# Fitting an antibody to the helices of a DUF3802 protein

The surface this antibody covers on its target, a DUF3802 family protein, is mostly helical. It runs from a patch of leucines and small side chains, across an acidic stretch, to a tryptophan and a neighbouring loop. All structures and binding effects described here are computed predictions, and none is an experimental result.

Target sequence: MTPAKISDACTEFLSLIEVLDDAYWEASTIPNKDTIYDVLSVFQQEAAELNKLSIQDHHYPYEMITEGIRQVSPKLHRLQASVSQVVERTQTQVRLRQLLKNVMLIIEQQANRWSSHE

Starting antibody Fv: VH: QVQLQQSGPRLVRPSQTLSLTCAISGDSINNIDVWWSWIRQSPSRGLEWLGRTYVAAGTINDYAVSVKSRITVNPDTSRNQFTLQLNSVTPEDTALYYCARAPQTGITGLGRSFAYWGQGTLVTVSS VL: QSALTQPASVSGSPGQSITISCTGTSSDFGARTPVNWYQQHPDKAPKVLLYETSKRPSGVSSRFSGSKSGNTASLTISGLQAEDQADYHCSSKTVDVPGVFGGGTKLTVL

Residues are numbered sequentially along each chain, without an antibody numbering scheme.

In the starting model, the heavy-chain loops CDR-H1 and CDR-H2 cover target C10, L14 and N51. Heavy-chain R52 and R112 and light-chain K93 face the target's acidic E18, D21 and D22, while other light-chain residues reach target W25, R89 and Q91. Each trial alters the current lead, the best design up to that point.

## Trial 1: Heavy-chain A56H/I60S/G106I, light-chain D28W

Heavy-chain A56H/I60S/G106I with light-chain D28W is strongly disfavored by the calculation. In the starting design, heavy-chain A56 rests on target N51, I60 covers target T11 and L14, and the G106 backbone hydrogen-bonds to target D21. Light-chain D28 only grazes target R89. The model cannot place the variant reliably, so there are no new contacts to interpret and no single change to blame.

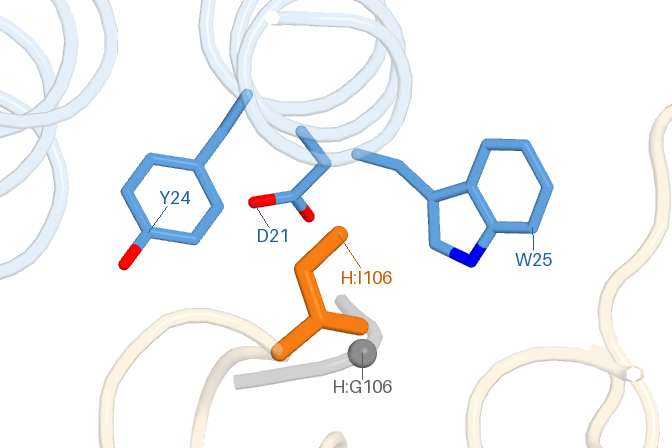
Heavy-chain G106I, with the old residue in gray, the new one in orange, and target D21, Y24 and W25 in blue. Dashes in these pictures mark polar contacts in a single prediction; only those that persist from model to model count as bonds in the text.

## Trial 2: Heavy-chain W35N

Heavy-chain W35N is predicted to bind far better and becomes the current lead. This CDR-H1 tryptophan only brushes target E18, and the asparagine makes no lasting target contact. Elsewhere, heavy-chain I32 gains packing on target L14, and target T11 trades its packing with heavy-chain I60 for a hydrogen bond to the heavy-chain T59 backbone. The benefit seems indirect: in this setting, removing a bulky ring may let nearby loops settle differently.

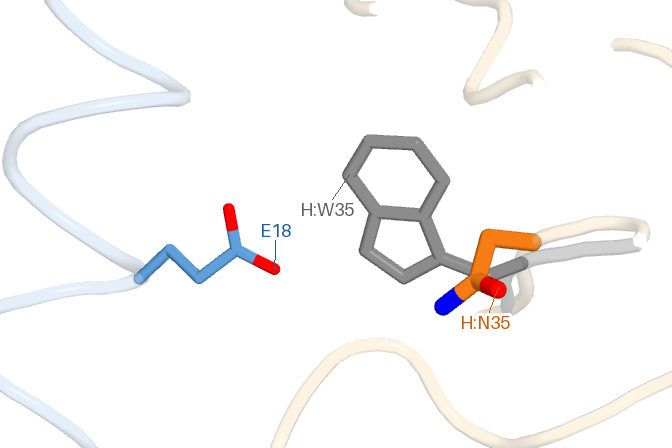
Heavy-chain W35N beside target E18.

## Trial 3: Heavy-chain Y54R/G58I, light-chain T33D/D96S

Heavy-chain Y54R/G58I with light-chain T33D/D96S scores far below the current lead. In CDR-H2, R54 exchanges the tyrosine's packing on target L14 for a salt bridge to target E18, and I58 presses on target S7 and T11, which glycine only skimmed. Light-chain D33 turns a faint contact with target R89 into a salt bridge but sits near the like-charged target E26. Light-chain S96 loses a slight contact with target Q91. Crowding, repulsion or lost hydrophobic contact could each outweigh the new charge pairs.

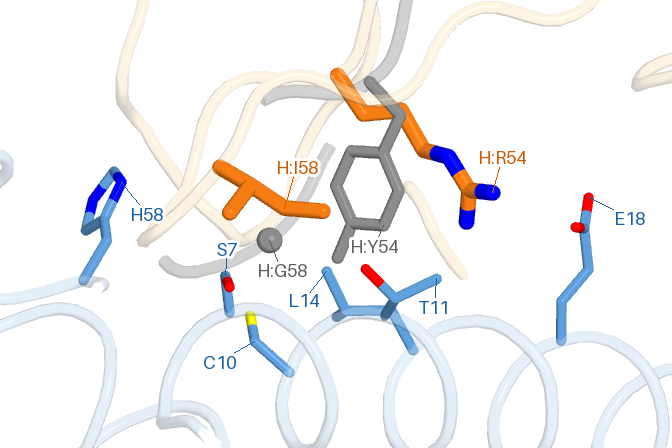
Heavy-chain G58I and Y54R with target S7, C10, T11, L14, E18 and H58.

## Trial 4: Heavy-chain Y54L

Heavy-chain Y54L is predicted to be beneficial and joins W35N in the current lead. Leucine packs against target L14 as tyrosine did, and heavy-chain Q104 in CDR-H3 now hydrogen-bonds to that residue's backbone and lies against target E18. The smaller side chain plausibly preserves the hydrophobic contact while leaving its neighbours more room.

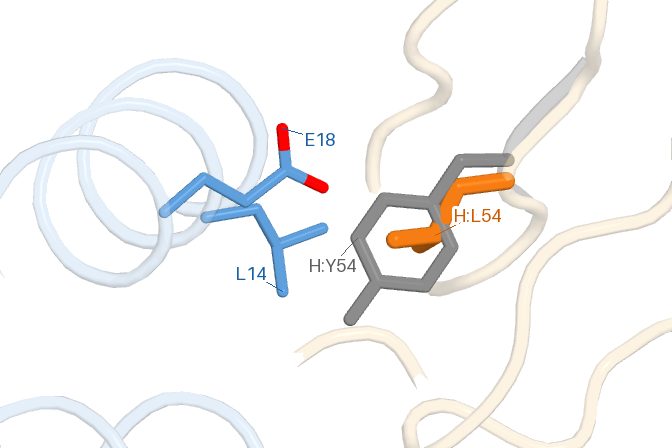
Heavy-chain Y54L with target L14 and E18.

## Trial 5: Heavy-chain G58F

With heavy-chain G58F, the antibody is much less likely to bind, by the model. Where glycine hardly met the target, the ring lies against target I6, S7, C10 and H58. Heavy-chain I60 and light-chain K93 gain contacts too. However, heavy-chain A57 comes off target C10 and L50, and heavy-chain N30 loses its backbone hydrogen bond to target N51. The ring may make its contacts by displacing the CDR-H2 tip, whose turn could also depend on glycine's flexibility.

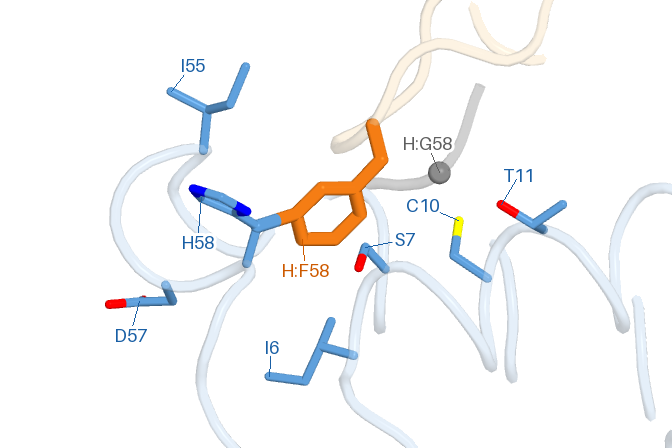
Heavy-chain G58F among target residues including I6, S7, C10 and H58.

## Trial 6: Heavy-chain R52K/G58L/G106A, light-chain S27D

Heavy-chain R52K/G58L/G106A with light-chain S27D is predicted to bind far worse. Heavy-chain K52 keeps the salt bridge to target E18, and A106 keeps the backbone bond to target D21 while adding contact with target W25. Heavy-chain L58 reaches target S7 and H58, but its neighbours A57 and T59 let go of target L50 and T11. The light-chain change removes a backbone hydrogen bond to target R89. Bulk at heavy-chain position 58 is again a suspect, though it is not isolated here.

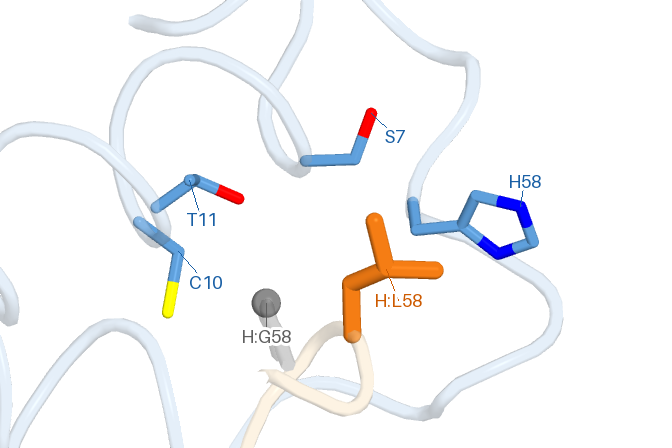
Heavy-chain G58L with target S7, C10, T11 and H58.

## Trial 7: Light-chain V95T

Light-chain V95T is predicted to be neutral and is not kept. The CDR-L3 valine sits against target Q91, T92 and R95, whereas threonine, similar in shape but more polar, only skims the area. Heavy-chain Q104 gains a hydrogen bond to target E18. Either that compensates, or the valine's packing contributes little.

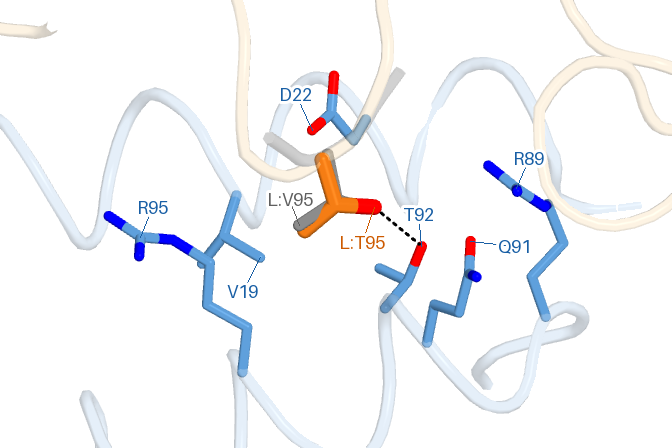
Light-chain V95T near target R89, Q91, T92 and R95.

## Trial 8: Heavy-chain Q104L

Heavy-chain Q104L scores about level with the current lead, which stays. Leucine cannot make glutamine's hydrogen bond to the target L14 backbone, but it still leans on target E18. Light-chain K93 gains packing on that glutamate, while heavy-chain T59 loses its bond to target T11. Nonpolar contact appears to serve about as well here as the hydrogen bonds.

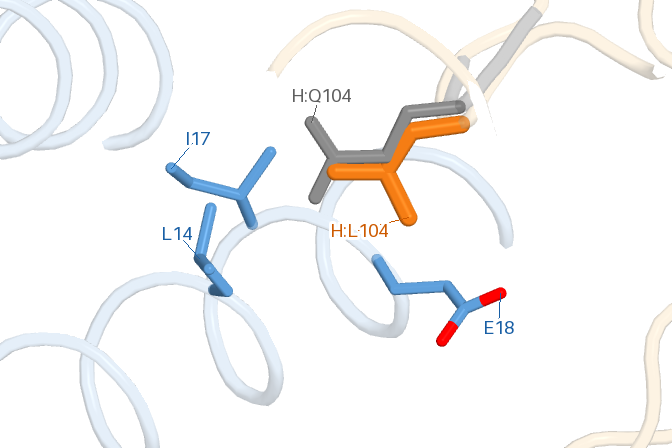
Heavy-chain Q104L with target L14, I17 and E18.

## Trial 9: Heavy-chain N30Y/G58V/Q104I/T105Q

Heavy-chain N30Y/G58V/Q104I/T105Q is disfavored by the calculation. Y30 replaces a backbone bond to target N51 with packing and hydrogen bonds of its own. Q105 keeps threonine's contact with target D21, reaches target I17 and hydrogen-bonds to target Q44. I104 stays on target E18 without the bond to target L14. As V58 meets target S7 and C10, heavy-chain A57 and T59 again lose target L50 and T11. Disturbing CDR-H2 may cost more than the other changes offer.

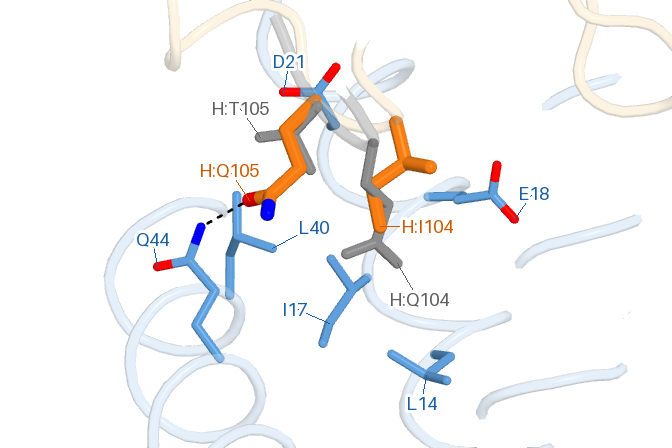
Heavy-chain T105Q and Q104I with target L14, I17, E18, D21, L40 and Q44.

## Trial 10: Heavy-chain A57G

Heavy-chain A57G is predicted to be deleterious. Alanine nestles against target C10, L50 and H58, and its backbone hydrogen-bonds to target N51. Glycine makes only a backbone bond to target H58, and heavy-chain T59 loses its bond to target T11. Even a methyl group seems to help seat this loop, by filling space or by restraining the backbone.

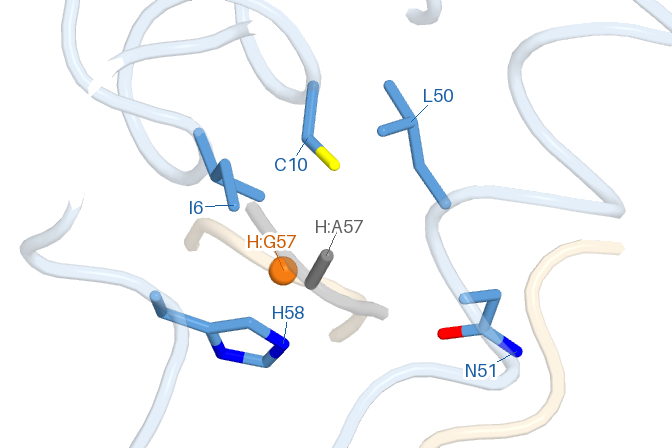
Heavy-chain A57G with target I6, C10, L50, N51 and H58.

## Trial 11: Heavy-chain N30D/T59Y/I60T, light-chain S26M

Heavy-chain N30D/T59Y/I60T with light-chain S26M scores far below the current lead. Heavy-chain D30 and Y59 lose the backbone hydrogen bonds to target N51 and T11, respectively, and the smaller, more polar T60 no longer covers target L14. Heavy-chain Q104 also loses its hold on target L14 and E18. Light-chain M26, like the serine, just brushes target R89. The interface appears to loosen in several places with nothing gained.

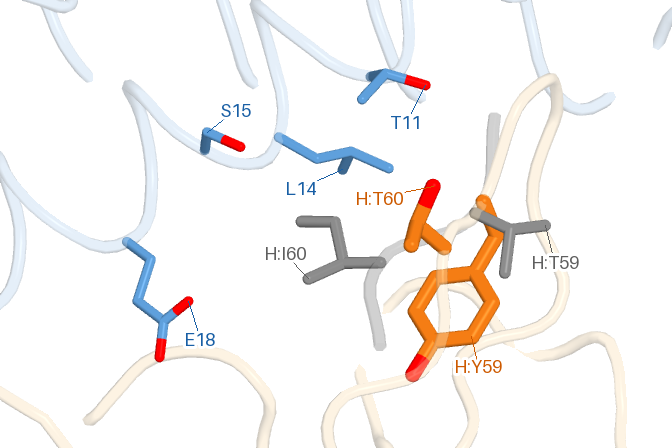
Heavy-chain I60T and T59Y with target T11, L14, S15 and E18.

## Trial 12: Heavy-chain A56Y

Heavy-chain A56Y is predicted to bind worse. Alanine touches the target only lightly, while tyrosine lies on target C10 and L14 and hydrogen-bonds to target T11. Next door, however, heavy-chain A57 loses its packing on target C10 and L50 and its backbone bond to target N51. As with G58F, a large ring seems to unseat a well-placed neighbour, despite gains elsewhere.

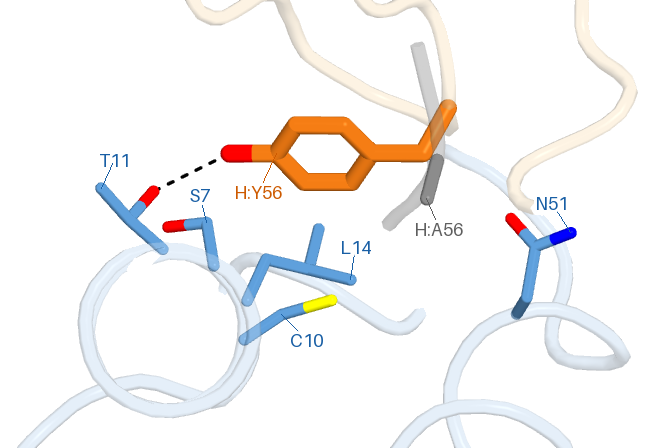
Heavy-chain A56Y with target S7, C10, T11, L14 and N51.

## Trial 13: Heavy-chain R52G

Heavy-chain R52G leaves the antibody far less likely to bind, by the model. The change deletes a CDR-H2 salt bridge to target E18, and no dependable binding arrangement emerges. That charge pair is probably an anchor, although glycine could also destabilize the antibody's local structure.

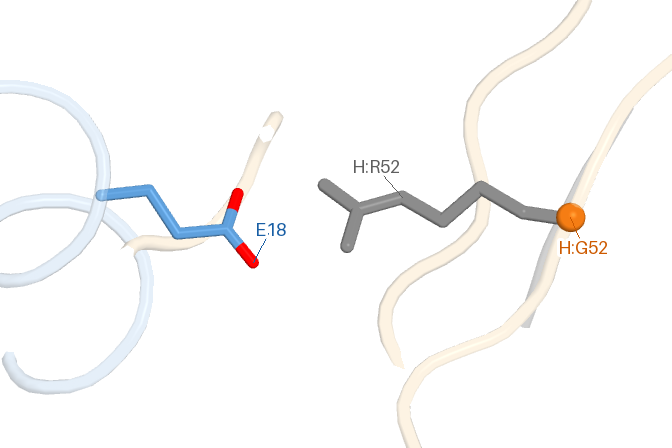
Heavy-chain R52G beside target E18, with the variant superimposed on the earlier design's pose.

## Trial 14: Heavy-chain A57S/T59S/I60L/Q104K

Heavy-chain A57S/T59S/I60L/Q104K is predicted to be strongly deleterious. S57 gives up alanine's contacts with target C10, L50, N51 and H58 and merely grazes target I55, while S59 loses the backbone bond to target T11. L60 stays on target L14. K104 also packs there, without glutamine's hydrogen bond or its contact with target E18. Losing the alanine's seat would fit the A57G result, but the effects cannot be separated.

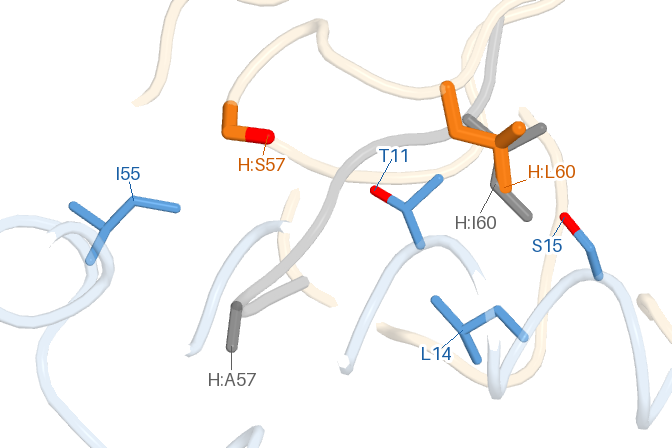
Heavy-chain A57S and I60L with target T11, L14, S15 and I55, with the old binder superimposed on the new pose.

## Trial 15: Heavy-chain D33N/N35W/A102V/Q104L

Heavy-chain D33N/N35W/A102V/Q104L is favored by the calculation and becomes the current lead. Unlike the asparagine, the restored W35 packs against target E18 and hydrogen-bonds to it. L104 gives up the bond to target L14 and covers target I17 and E18. Heavy-chain positions 33 and 102 have no consistent target contact before or after. Farther away, light-chain A31 and R32 gain backbone bonds to target E88, while heavy-chain N30 and T59 lose their bonds and A57 leaves target L50.

Removing W35 helped greatly in trial 2, and Q104L alone was neutral, so context seems to matter. Perhaps the tryptophan fits better alongside L54 and L104, but no variant isolates the source of the gain.

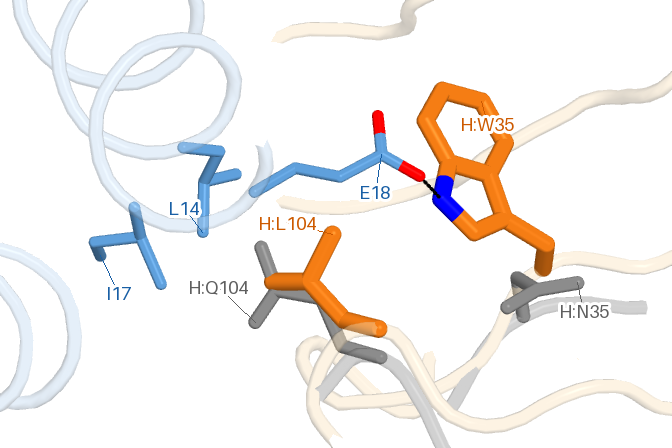
Heavy-chain Q104L and N35W with target L14, I17 and E18.

## Trial 16: Heavy-chain A57V

Heavy-chain A57V is predicted to bind about equally well, so the current lead stands. Valine keeps alanine's packing on target C10 and H58 and its backbone bond to target N51. It adds contact with target I6 and S7 but loses a backbone bond to target H58, apparently an even trade.

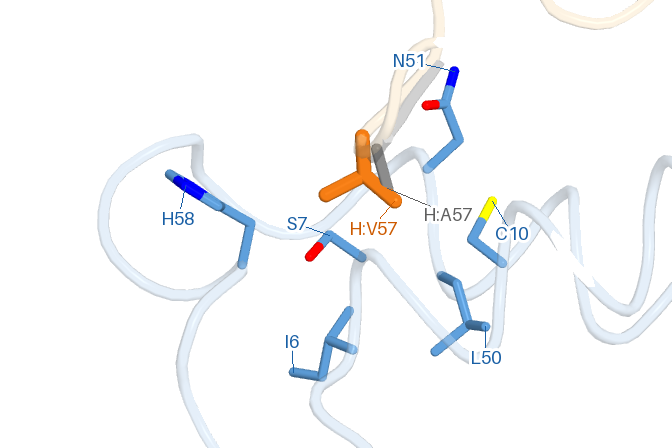
Heavy-chain A57V with target I6, S7, C10, L50, N51 and H58.

## The final design

The best design overall comes from trial 15. It is predicted to bind far better than the start, and its interface is modelled with confidence. It carries heavy-chain D33N/Y54L/A102V/Q104L, with position 35 back to tryptophan and the light chain unchanged.

Final sequence: VH: QVQLQQSGPRLVRPSQTLSLTCAISGDSINNINVWWSWIRQSPSRGLEWLGRTLVAAGTINDYAVSVKSRITVNPDTSRNQFTLQLNSVTPEDTALYYCARVPLTGITGLGRSFAYWGQGTLVTVSS VL: QSALTQPASVSGSPGQSITISCTGTSSDFGARTPVNWYQQHPDKAPKVLLYETSKRPSGVSSRFSGSKSGNTASLTISGLQAEDQADYHCSSKTVDVPGVFGGGTKLTVL

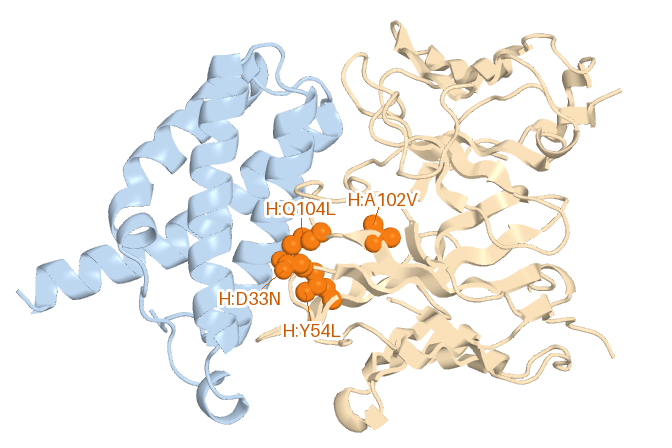
The final complex, with the target in pale blue, the binder in pale orange, and side chains that differ from the start as orange spheres.

## What this target wants from a binder

The predictions favor positive charge facing the acidic stretch: heavy-chain R52 on target E18, heavy-chain R112 on target D21 and D22, and light-chain K93 on target E18 and D22. Only R52 is tested directly, and removing it is very costly.

Around those charges, they favor hydrophobic side chains that fit together. Leucine is preferred to tyrosine at heavy-chain position 54. In the final model, heavy-chain I32, I60 and L104 cover target L14, T11 and I17, respectively, and W35 meets target E18, though its value appears to depend on its neighbours. Heavy-chain G106 and I107 hold target D21 and Y37. The light chain packs around target W25 and Q91 and offers backbone hydrogen bonds to target E88 and R89, with valine or threonine tolerated at its position 95.

At the CDR-H2 tip, the predictions favor small residues: alanine at heavy-chain position 56, alanine or valine at 57, and glycine at 58. They argue against stripping the side chain from 57 or adding bulk on either side of it. Every variant that enlarges 56 or 58 scores lower, even when the new side chain makes more contact with the target.